# Fitting a nanobody to a DUF2513 protein

How do you hold on to a surface that offers so little to grip? Our target is a DUF2513 domain-containing protein from Gammaproteobacteria, and our site is a loop running into a helix, where small serine and alanine side chains lie among charged and hydrophobic neighbours. Any polar group that a binder covers here gives up water and needs something in return.

Every structure and binding outcome here is a computed prediction, with no affinity experiment behind it.

Here is the target: MERDQKLLMKILEVCIKNSDDWKLDLSAKDIRGKFSSAECVHWSGVVVDGHIELLVDLGCINVEGEAPDIRIQRVTNAGYNYLDRSRRLSLRSSELPIH

And here is the starting nanobody, numbered sequentially along its chain: QVQLVESGGGLVQAGGSLRLSCAASGYLSDLKTVGWFRQAPGKEREGVAAMYIDTGQTLYADSVKGRFTISRDKGKNTVYLQMDSLKPEDTATYYCAADPKDSDDDEVSQWGQGTQVTVSS

The two are predicted to dock like this:
């Protein structure tokens, strides 16, 4: 199973959009519930769960509980930095004038 | 606000076919994507197939690739799911869902009530 940078970014974006005063309380199911129809088809529940765990490994999110009932509590500064860096890399690799 | 009505479910033998319909109350051109989802008892809902309305581009879950086909009829504001080579594991309630173009979020905003598909061995 390969890492998908767009999915890591999407999970972080969902977390940030749904935070209140830098805090949140989201399950993996809550995260998937914020995806579009195309995203739900493209990224299965197993793939999303695995990428949530990767964000924990990267220190990008803080969680409580244990699988399968983990709850995302906060996006860390590392999570914000990861998202910012990922957005800059996407611009460099995909934008026309660079080539 | 679009309303969605699924139809075409039923009982079918393994290896058989069914065609599901999703009738939209508004124009398909007001939608970004339309998708089919399914949920078996005791399992999480899963995405099955989706279509980007403007381009006609389609996506399929790995479990249904080559067997299921999503299509549309703009004149009837209807999206279809042709299900061929059906297996007992395809047994589920099937839902149609739509994402409108004017949403700030990508999340699914409209759901139908579902239609039951039962595949007997």
């Amino acid at each position: 199973m390969e890492r998908d940078q767009k999915l890591l970014m999407k999970i972080l974006e969902v977390c940030i959009k749904n935070s209140d005063d830098w805090k949140l309380d989201l399950s993996a199911k809550d995260i998937r519930g914020k995806f579009s129809s195309a995203e739900c088809v493209h990224w299965s529940g197993v793939v999303v769960d695995g990428h949530i765990e990767l964000l924990v490994d990267l220190g990008c999110i803080n969680v409580e509980g244990e699988a399968p009932d983990i709850r995302i509590q906060r996006v860390t500064n590392a999570g914000y930095n990861y998202l910012d860096r990922s957005r800059r890399l996407s611009l460099r690799s995909s934008e026309l004038p660079i080539h | 606000q679009v309303q969605l009505v699924e139809s075409g479910g039923g009982l079918v033998q393994a290896g058989g076919s069914l065609r599901l319909s999703c009738a939209a109350s508004g124009y398909l051109s007001d939608l970004k994507t339309v998708g089919w989802f399914r949920q078996a008892p005791g399992k999480e809902r899963e995405g099955v197939a989706a279509m980007y309305i403007d381009t006609g581009q389609t996506l399929y879950a790995d479990s249904v690739k080559g067997r299921f086909t999503i299509s549309r009829d703009k004149g009837k504001n209807t999206v279809y799911l042709q299900m061929d080579s059906l297996k007992p594991e395809d047994t589920a309630t099937y839902y149609c869902a739509a994402d409108p173009k004017d949403s700030d979020d990508d999340e699914v905003s409209q759901w139908g009530q579902g239609t039951q598909v039962t595949v007997s061995s």

In the starting model, the binder's framework F37 rests against target S37 and C40, while its CDR2 residues A50, Y52 and L59 gather around target A38. Substitutions always refer to the binder, and each variant is built on the best design so far.

## 1. D99Y+D106Y+E107L

We begin in CDR3, where D99 lies against target S36 and hydrogen-bonds to the side chain and backbone of target S37. D106 grazes target K34, and E107 grazes target S36. Per the model, the combination probably impairs recognition severely. No reliable pose emerges. Losing the hydrogen bonds of D99 may matter, but we cannot separate the three changes.

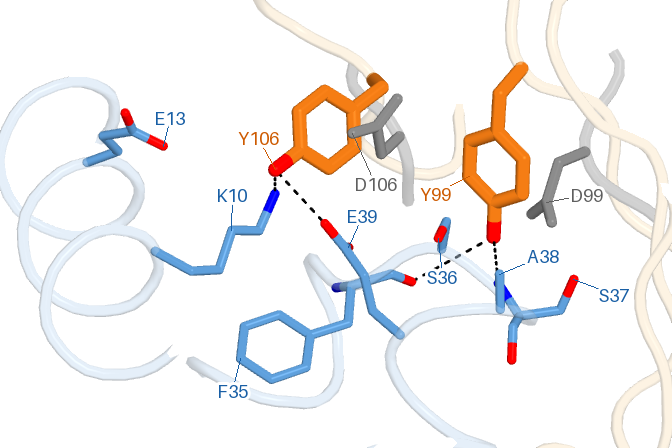
D106Y and D99Y near target K10 and F35 to E39, with old side chains gray, new ones orange and target residues blue. Dashes in these pictures mark polar contacts in a single prediction; the description keeps to bonds found in a majority of the models.

## 2. Y52F

Y52, in CDR2, leans on target A38. Relative to the starting design, Y52F is predicted to bind about the same. Phenylalanine keeps the contact, although binder A50 loses its own with A38, so the hydroxyl appears dispensable. We keep tyrosine.

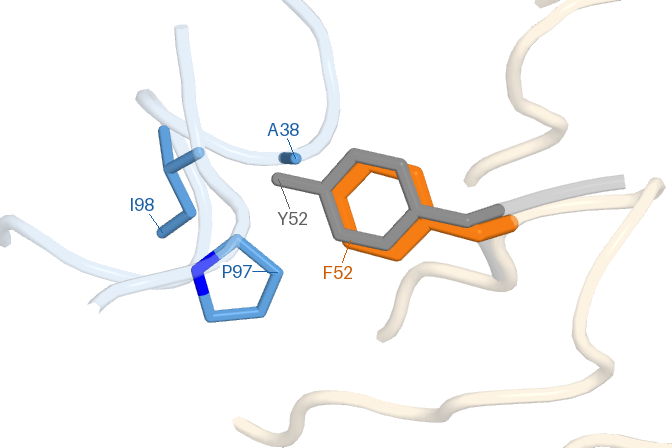
Y52F beside target A38, P97 and I98.

## 3. V34T+Y52K+D99Y

V34, in CDR1, brushes target S37, while Y52 meets target A38 and D99 bonds to target S37. Together, these substitutions seem to diminish predicted affinity. The model cannot place the binder with confidence. D99Y is shared with the first variant, which makes it a suspect, though it never appears alone.

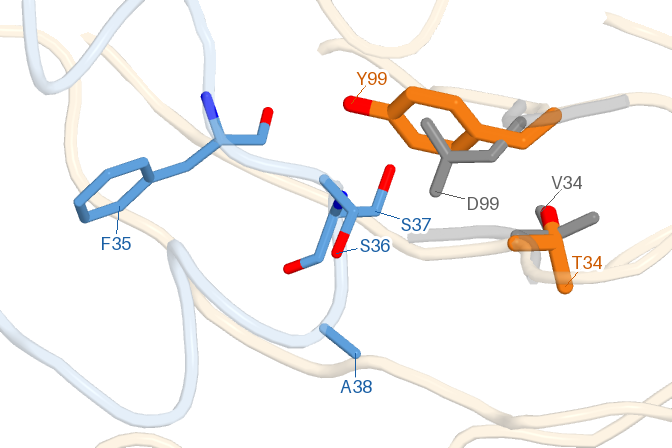
D99Y and V34T near target F35 to A38, overlaid on the earlier design's pose.

## 4. Y52S+D99R+E107I

Again we change the residues facing target A38, S37 and S36, respectively. Carrying these substitutions, the binder is greatly impaired in predicted binding, and its placement is uncertain. Arginine cannot accept hydrogen bonds as aspartate does, and serine offers little packing surface. Either could contribute.

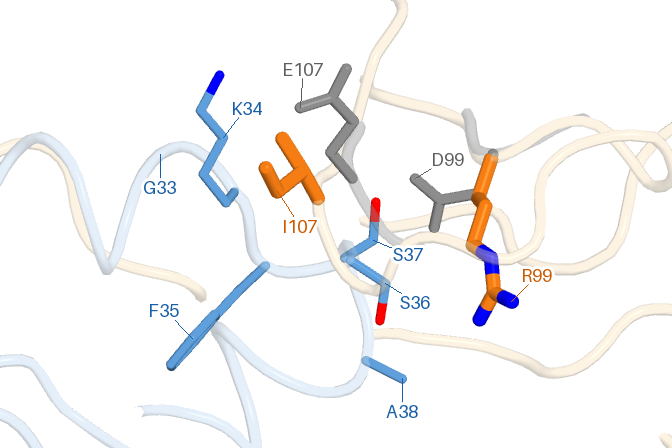
D99R and E107I near target G33 to A38, overlaid on the earlier design's pose.

## 5. L59A

L59 is another CDR2 residue resting on target A38. Per the model, L59A probably impairs recognition. We get no dependable pose, but this time the change is isolated. The likely explanation is that a methyl group cannot supply the hydrophobic cover that leucine does.

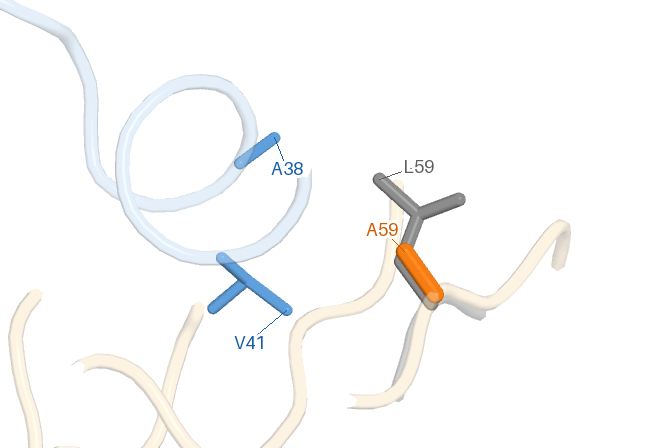
L59A beside target A38 and V41.

## 6. V108N

V108, in CDR3, has no lasting contact with the target. Relative to the best design so far, V108N is predicted to bind worse. The pose becomes uncertain, and no lost contact explains why. Perhaps a branched hydrophobic residue helps shape this loop.

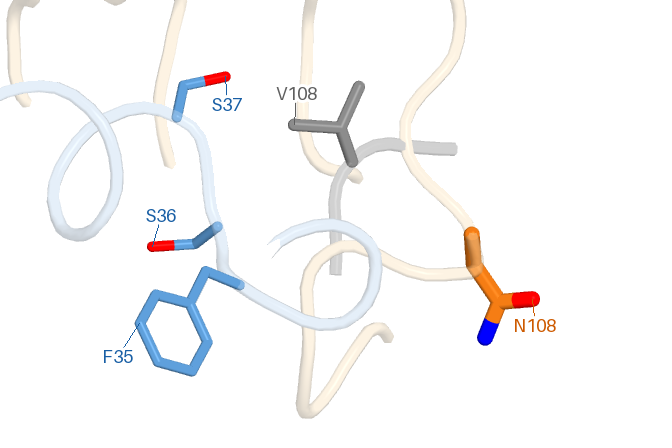
V108N near target F35, S36 and S37, overlaid on the earlier design's pose.

## 7. T33D

T33, in CDR1, only skims target S37 and A38. T33D seems to enhance predicted affinity. The aspartate hydrogen-bonds to target S36 and the backbone of A38, and sits against A38, while binder F37 reaches target V41. Why might it help? The first turn of a helix exposes backbone NH groups, and a carboxylate suits them well. We carry T33D forward.

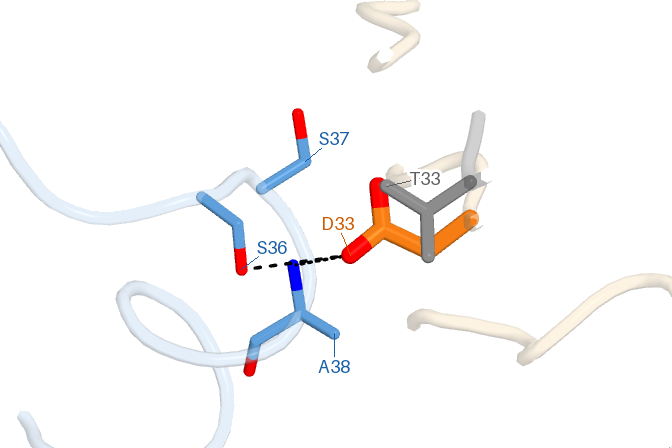
T33D beside target S36, S37 and A38.

## 8. Y52I+L59N+S109Y

Y52 and L59 both cover target A38, and S109, in CDR3, lightly touches target F35, S36 and S37. Carrying all three substitutions, the binder is greatly impaired in predicted binding. No convincing complex forms. Losing leucine would fit what we saw with L59A, but the other changes may share the blame.

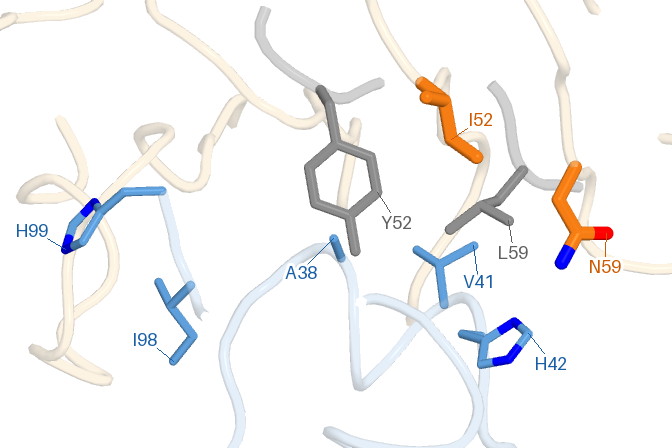
L59N and Y52I near target A38, V41, H42 and I98.

## 9. T55Q

T55, in CDR2, makes no persistent target contact. Per the model, T55Q probably leaves recognition intact. Glutamine also stays clear of the target. Elsewhere, binder D106 loses a salt bridge with target K17, which suggests that this pairing matters little. We keep threonine.

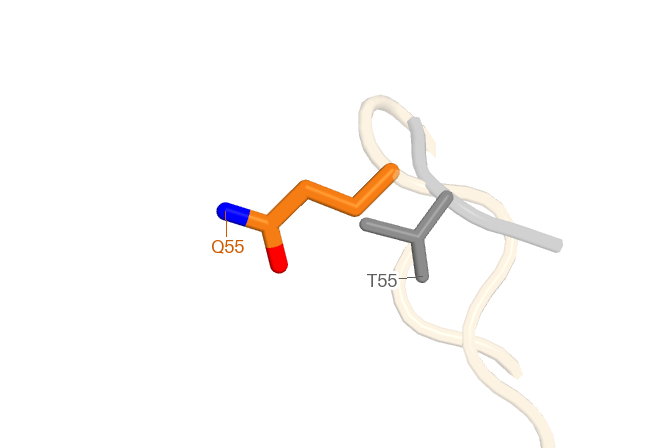
T55Q, with no target residue close enough to draw.

## 10. Y52L+D99T+V108I

Recall that Y52 leans on target A38, D99 meets target S36 and S37, and V108 has no regular partner. Relative to the best design so far, this variant is expected to bind better.

L52 now just grazes target A38. T99 keeps the contact with target S36 and the bond to the backbone of S37, but not the bond to its side chain. I108 settles against both serines and forms a backbone-to-backbone hydrogen bond with target F35. Binder D33 gains bonds to target S37, while the contacts of binder F37 with target V41 and binder D106 with target K17 disappear. A closer fit around the serines may explain the gain, though no single substitution can claim it. All three go forward.

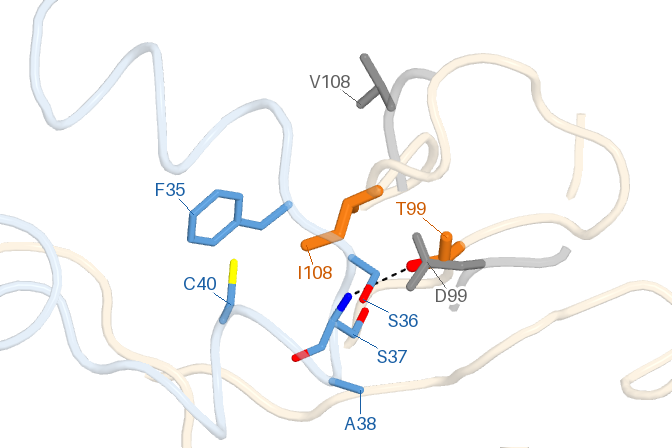
D99T and V108I beside target F35 to A38 and C40.

## 11. G35R

The binder's G35, in CDR1, just reaches target S37. G35R seems to diminish predicted affinity sharply. The model finds no trustworthy pose, plausibly because a long, charged side chain has no room where glycine sat.

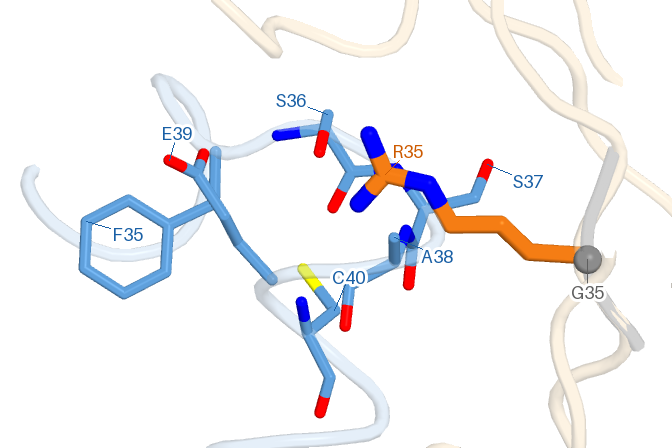
G35R near target F35 to C40, overlaid on the earlier design's pose.

## 12. D33S

By now, D33 hydrogen-bonds to the side chains of target S36 and S37 and the backbone of S37 and A38. Carrying D33S, the binder is impaired in predicted binding. Serine still bonds to S37 but loses S36 and A38, and binder A97 loses its backbone bond to target S37. New contacts, binder L52 with target I98 and binder D106 with target K10, apparently do not compensate. A short hydroxyl side chain probably cannot span what the carboxylate does.

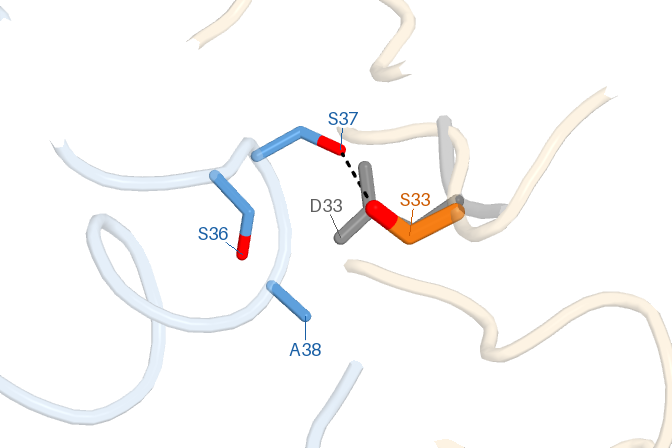
D33S beside target S36, S37 and A38.

## 13. D33N+T99D+I108V

All three original residues engage the target's serines, and I108 also bonds to the backbone of target F35. Per the model, these substitutions probably impair recognition severely, leaving no reliable pose. D99 and V108 were tolerated earlier, so suspicion falls on the neutral amide at 33, without this variant isolating it.

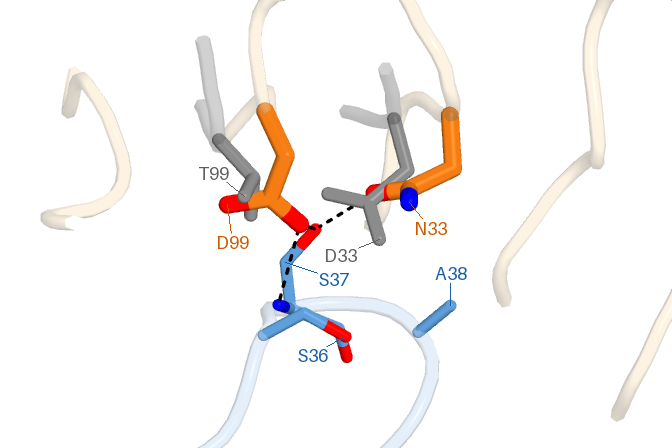
D33N and T99D near target S36, S37 and A38.

## 14. D33L+T99S+D105E

D33 and T99 hold the target's serines, while D105, in CDR3, forms a salt bridge with target K17. Relative to the best design so far, this variant is predicted to bind far worse. Its position cannot be resolved. Leucine's side chain offers no hydrogen bonds, a likely cost, although the other changes cloud the picture.

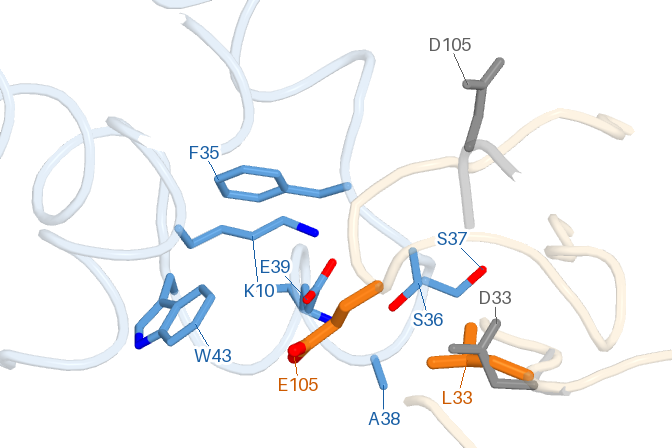
D33L and D105E near target K10, F35 to E39 and W43, overlaid on the earlier design's pose.

## 15. D33I

Here we change only the aspartate that bonds to target S36, S37 and A38. D33I seems to diminish predicted affinity sharply. No credible pose remains. A bulky hydrocarbon would cover those polar groups without satisfying them, which fits aspartate outperforming both threonine and serine.

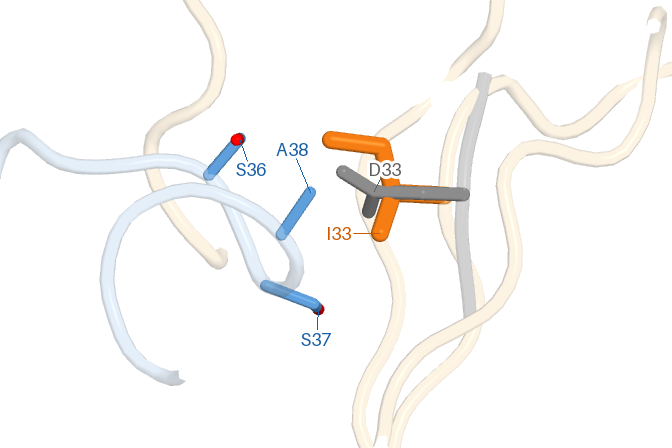
D33I near target S36, S37 and A38, overlaid on the earlier design's pose.

## 16. G35D+A97Q+D106F

Binder G35 skims target S37, and A97, in CDR3, bonds to it through its own backbone. D106 sits near the like-charged target E39. Carrying these substitutions, the binder is greatly impaired in predicted binding, with no dependable pose. Crowding around target S37 may outweigh any relief of repulsion, but we cannot tell the effects apart.

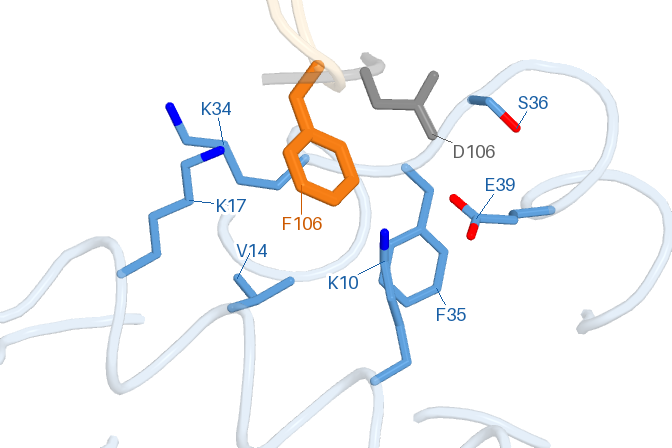
D106F near target K10, K17, K34, F35 and E39, overlaid on the earlier design's pose.

## 17. E107G

E107 now lies along target K34 and forms a salt bridge with it. Per the model, E107G probably leaves recognition intact. Glycine only brushes target K34, F35 and S36. Binder A50 gains target S37, D104 loses its backbone bond to target K17, and D106 no longer sits near target E39. The salt bridge seems to add little on balance, perhaps because water competes for both charges. We keep glutamate.

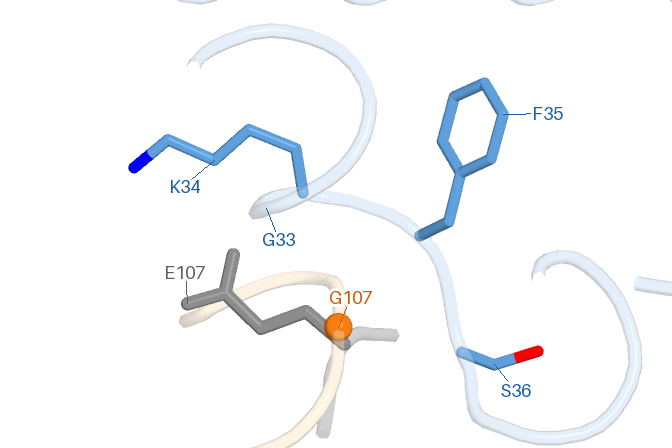
E107G beside target G33 to S36.

## 18. E107F

We take the same glutamate, still paired with target K34. Relative to the best design so far, E107F is predicted to bind better. The ring lies against target K34 and F35, plausibly burying the lysine's hydrocarbon stem. As with glycine, binder A50 gains target S37 and D106 escapes target E39, so the ring itself is the likelier source of the gain. Binder D33 loses its packing against target A38 but keeps its hydrogen bonds. We carry E107F forward.

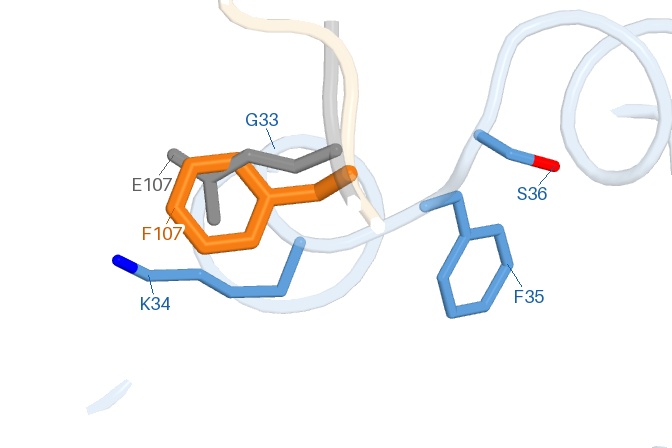
E107F beside target G33 to S36.

## 19. L52Y

L52 makes only glancing contact with target A38 and P97. L52Y seems to leave predicted affinity intact. Tyrosine and binder D33 both regain packing against target A38, while binder A50 loses target S37 and L59 loses target I98. This suggests that the gain in variant 10 owes more to D99T, V108I or both than to Y52L. We keep leucine.

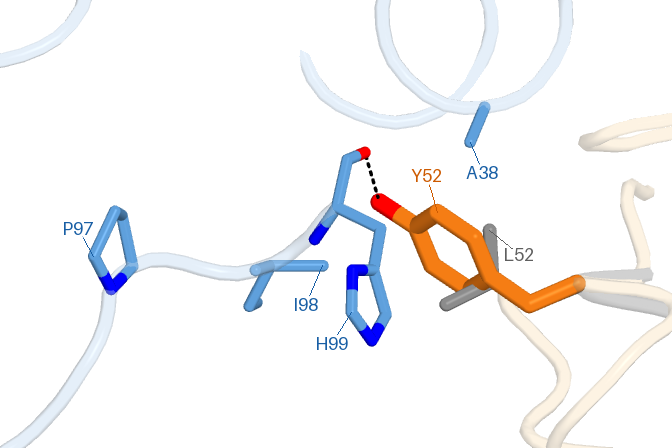
L52Y beside target A38, P97, I98 and H99.

## What this target wants

The best design overall carries T33D+Y52L+D99T+E107F+V108I. It is predicted to bind far better than the starting design, with moderate confidence in the modelled interface.

Here is its sequence: QVQLVESGGGLVQAGGSLRLSCAASGYLSDLKDVGWFRQAPGKEREGVAAMLIDTGQTLYADSVKGRFTISRDKGKNTVYLQMDSLKPEDTATYYCAATPKDSDDDFISQWGQGTQVTVSS

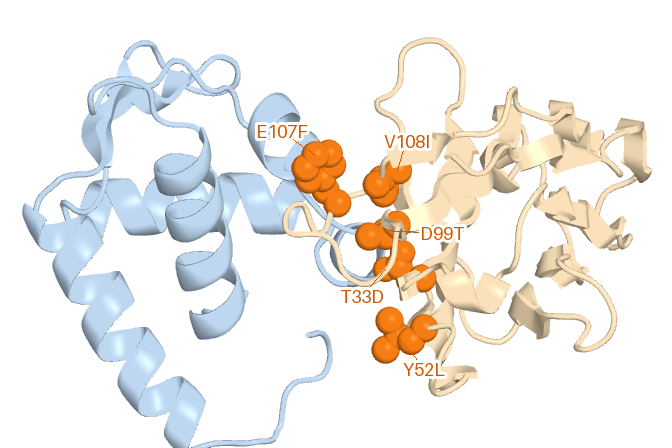
The whole final complex, with the target pale blue, the binder pale orange and side chains that differ from the start as orange spheres.

The predictions favor a polar centre with hydrophobic flanks. At the centre, they favor aspartate at binder position 33, bonding to target S36, S37 and the backbone of A38. Nearby they favor small residues: glycine at 35, alanine at 97 and threonine at 99, though the evidence for the last two comes only from combined substitutions.

On one flank, the favored arrangement has binder F37, A50 and L59 covering target S37, A38, C40, V41 and I98, with position 52 tolerating leucine, tyrosine or phenylalanine. On the other, it has an aromatic ring at 107 against target K34 and F35, and a branched hydrophobic residue at 108 beside the serines. Binder D104 and D105 reach target K17, but their value is never tested alone.

The predictions argue against replacing the carboxylate at 33, crowding position 35, trimming L59 or making 108 polar. Here they favor well-placed hydrogen bonds and close packing over the peripheral salt bridges at 106 and 107.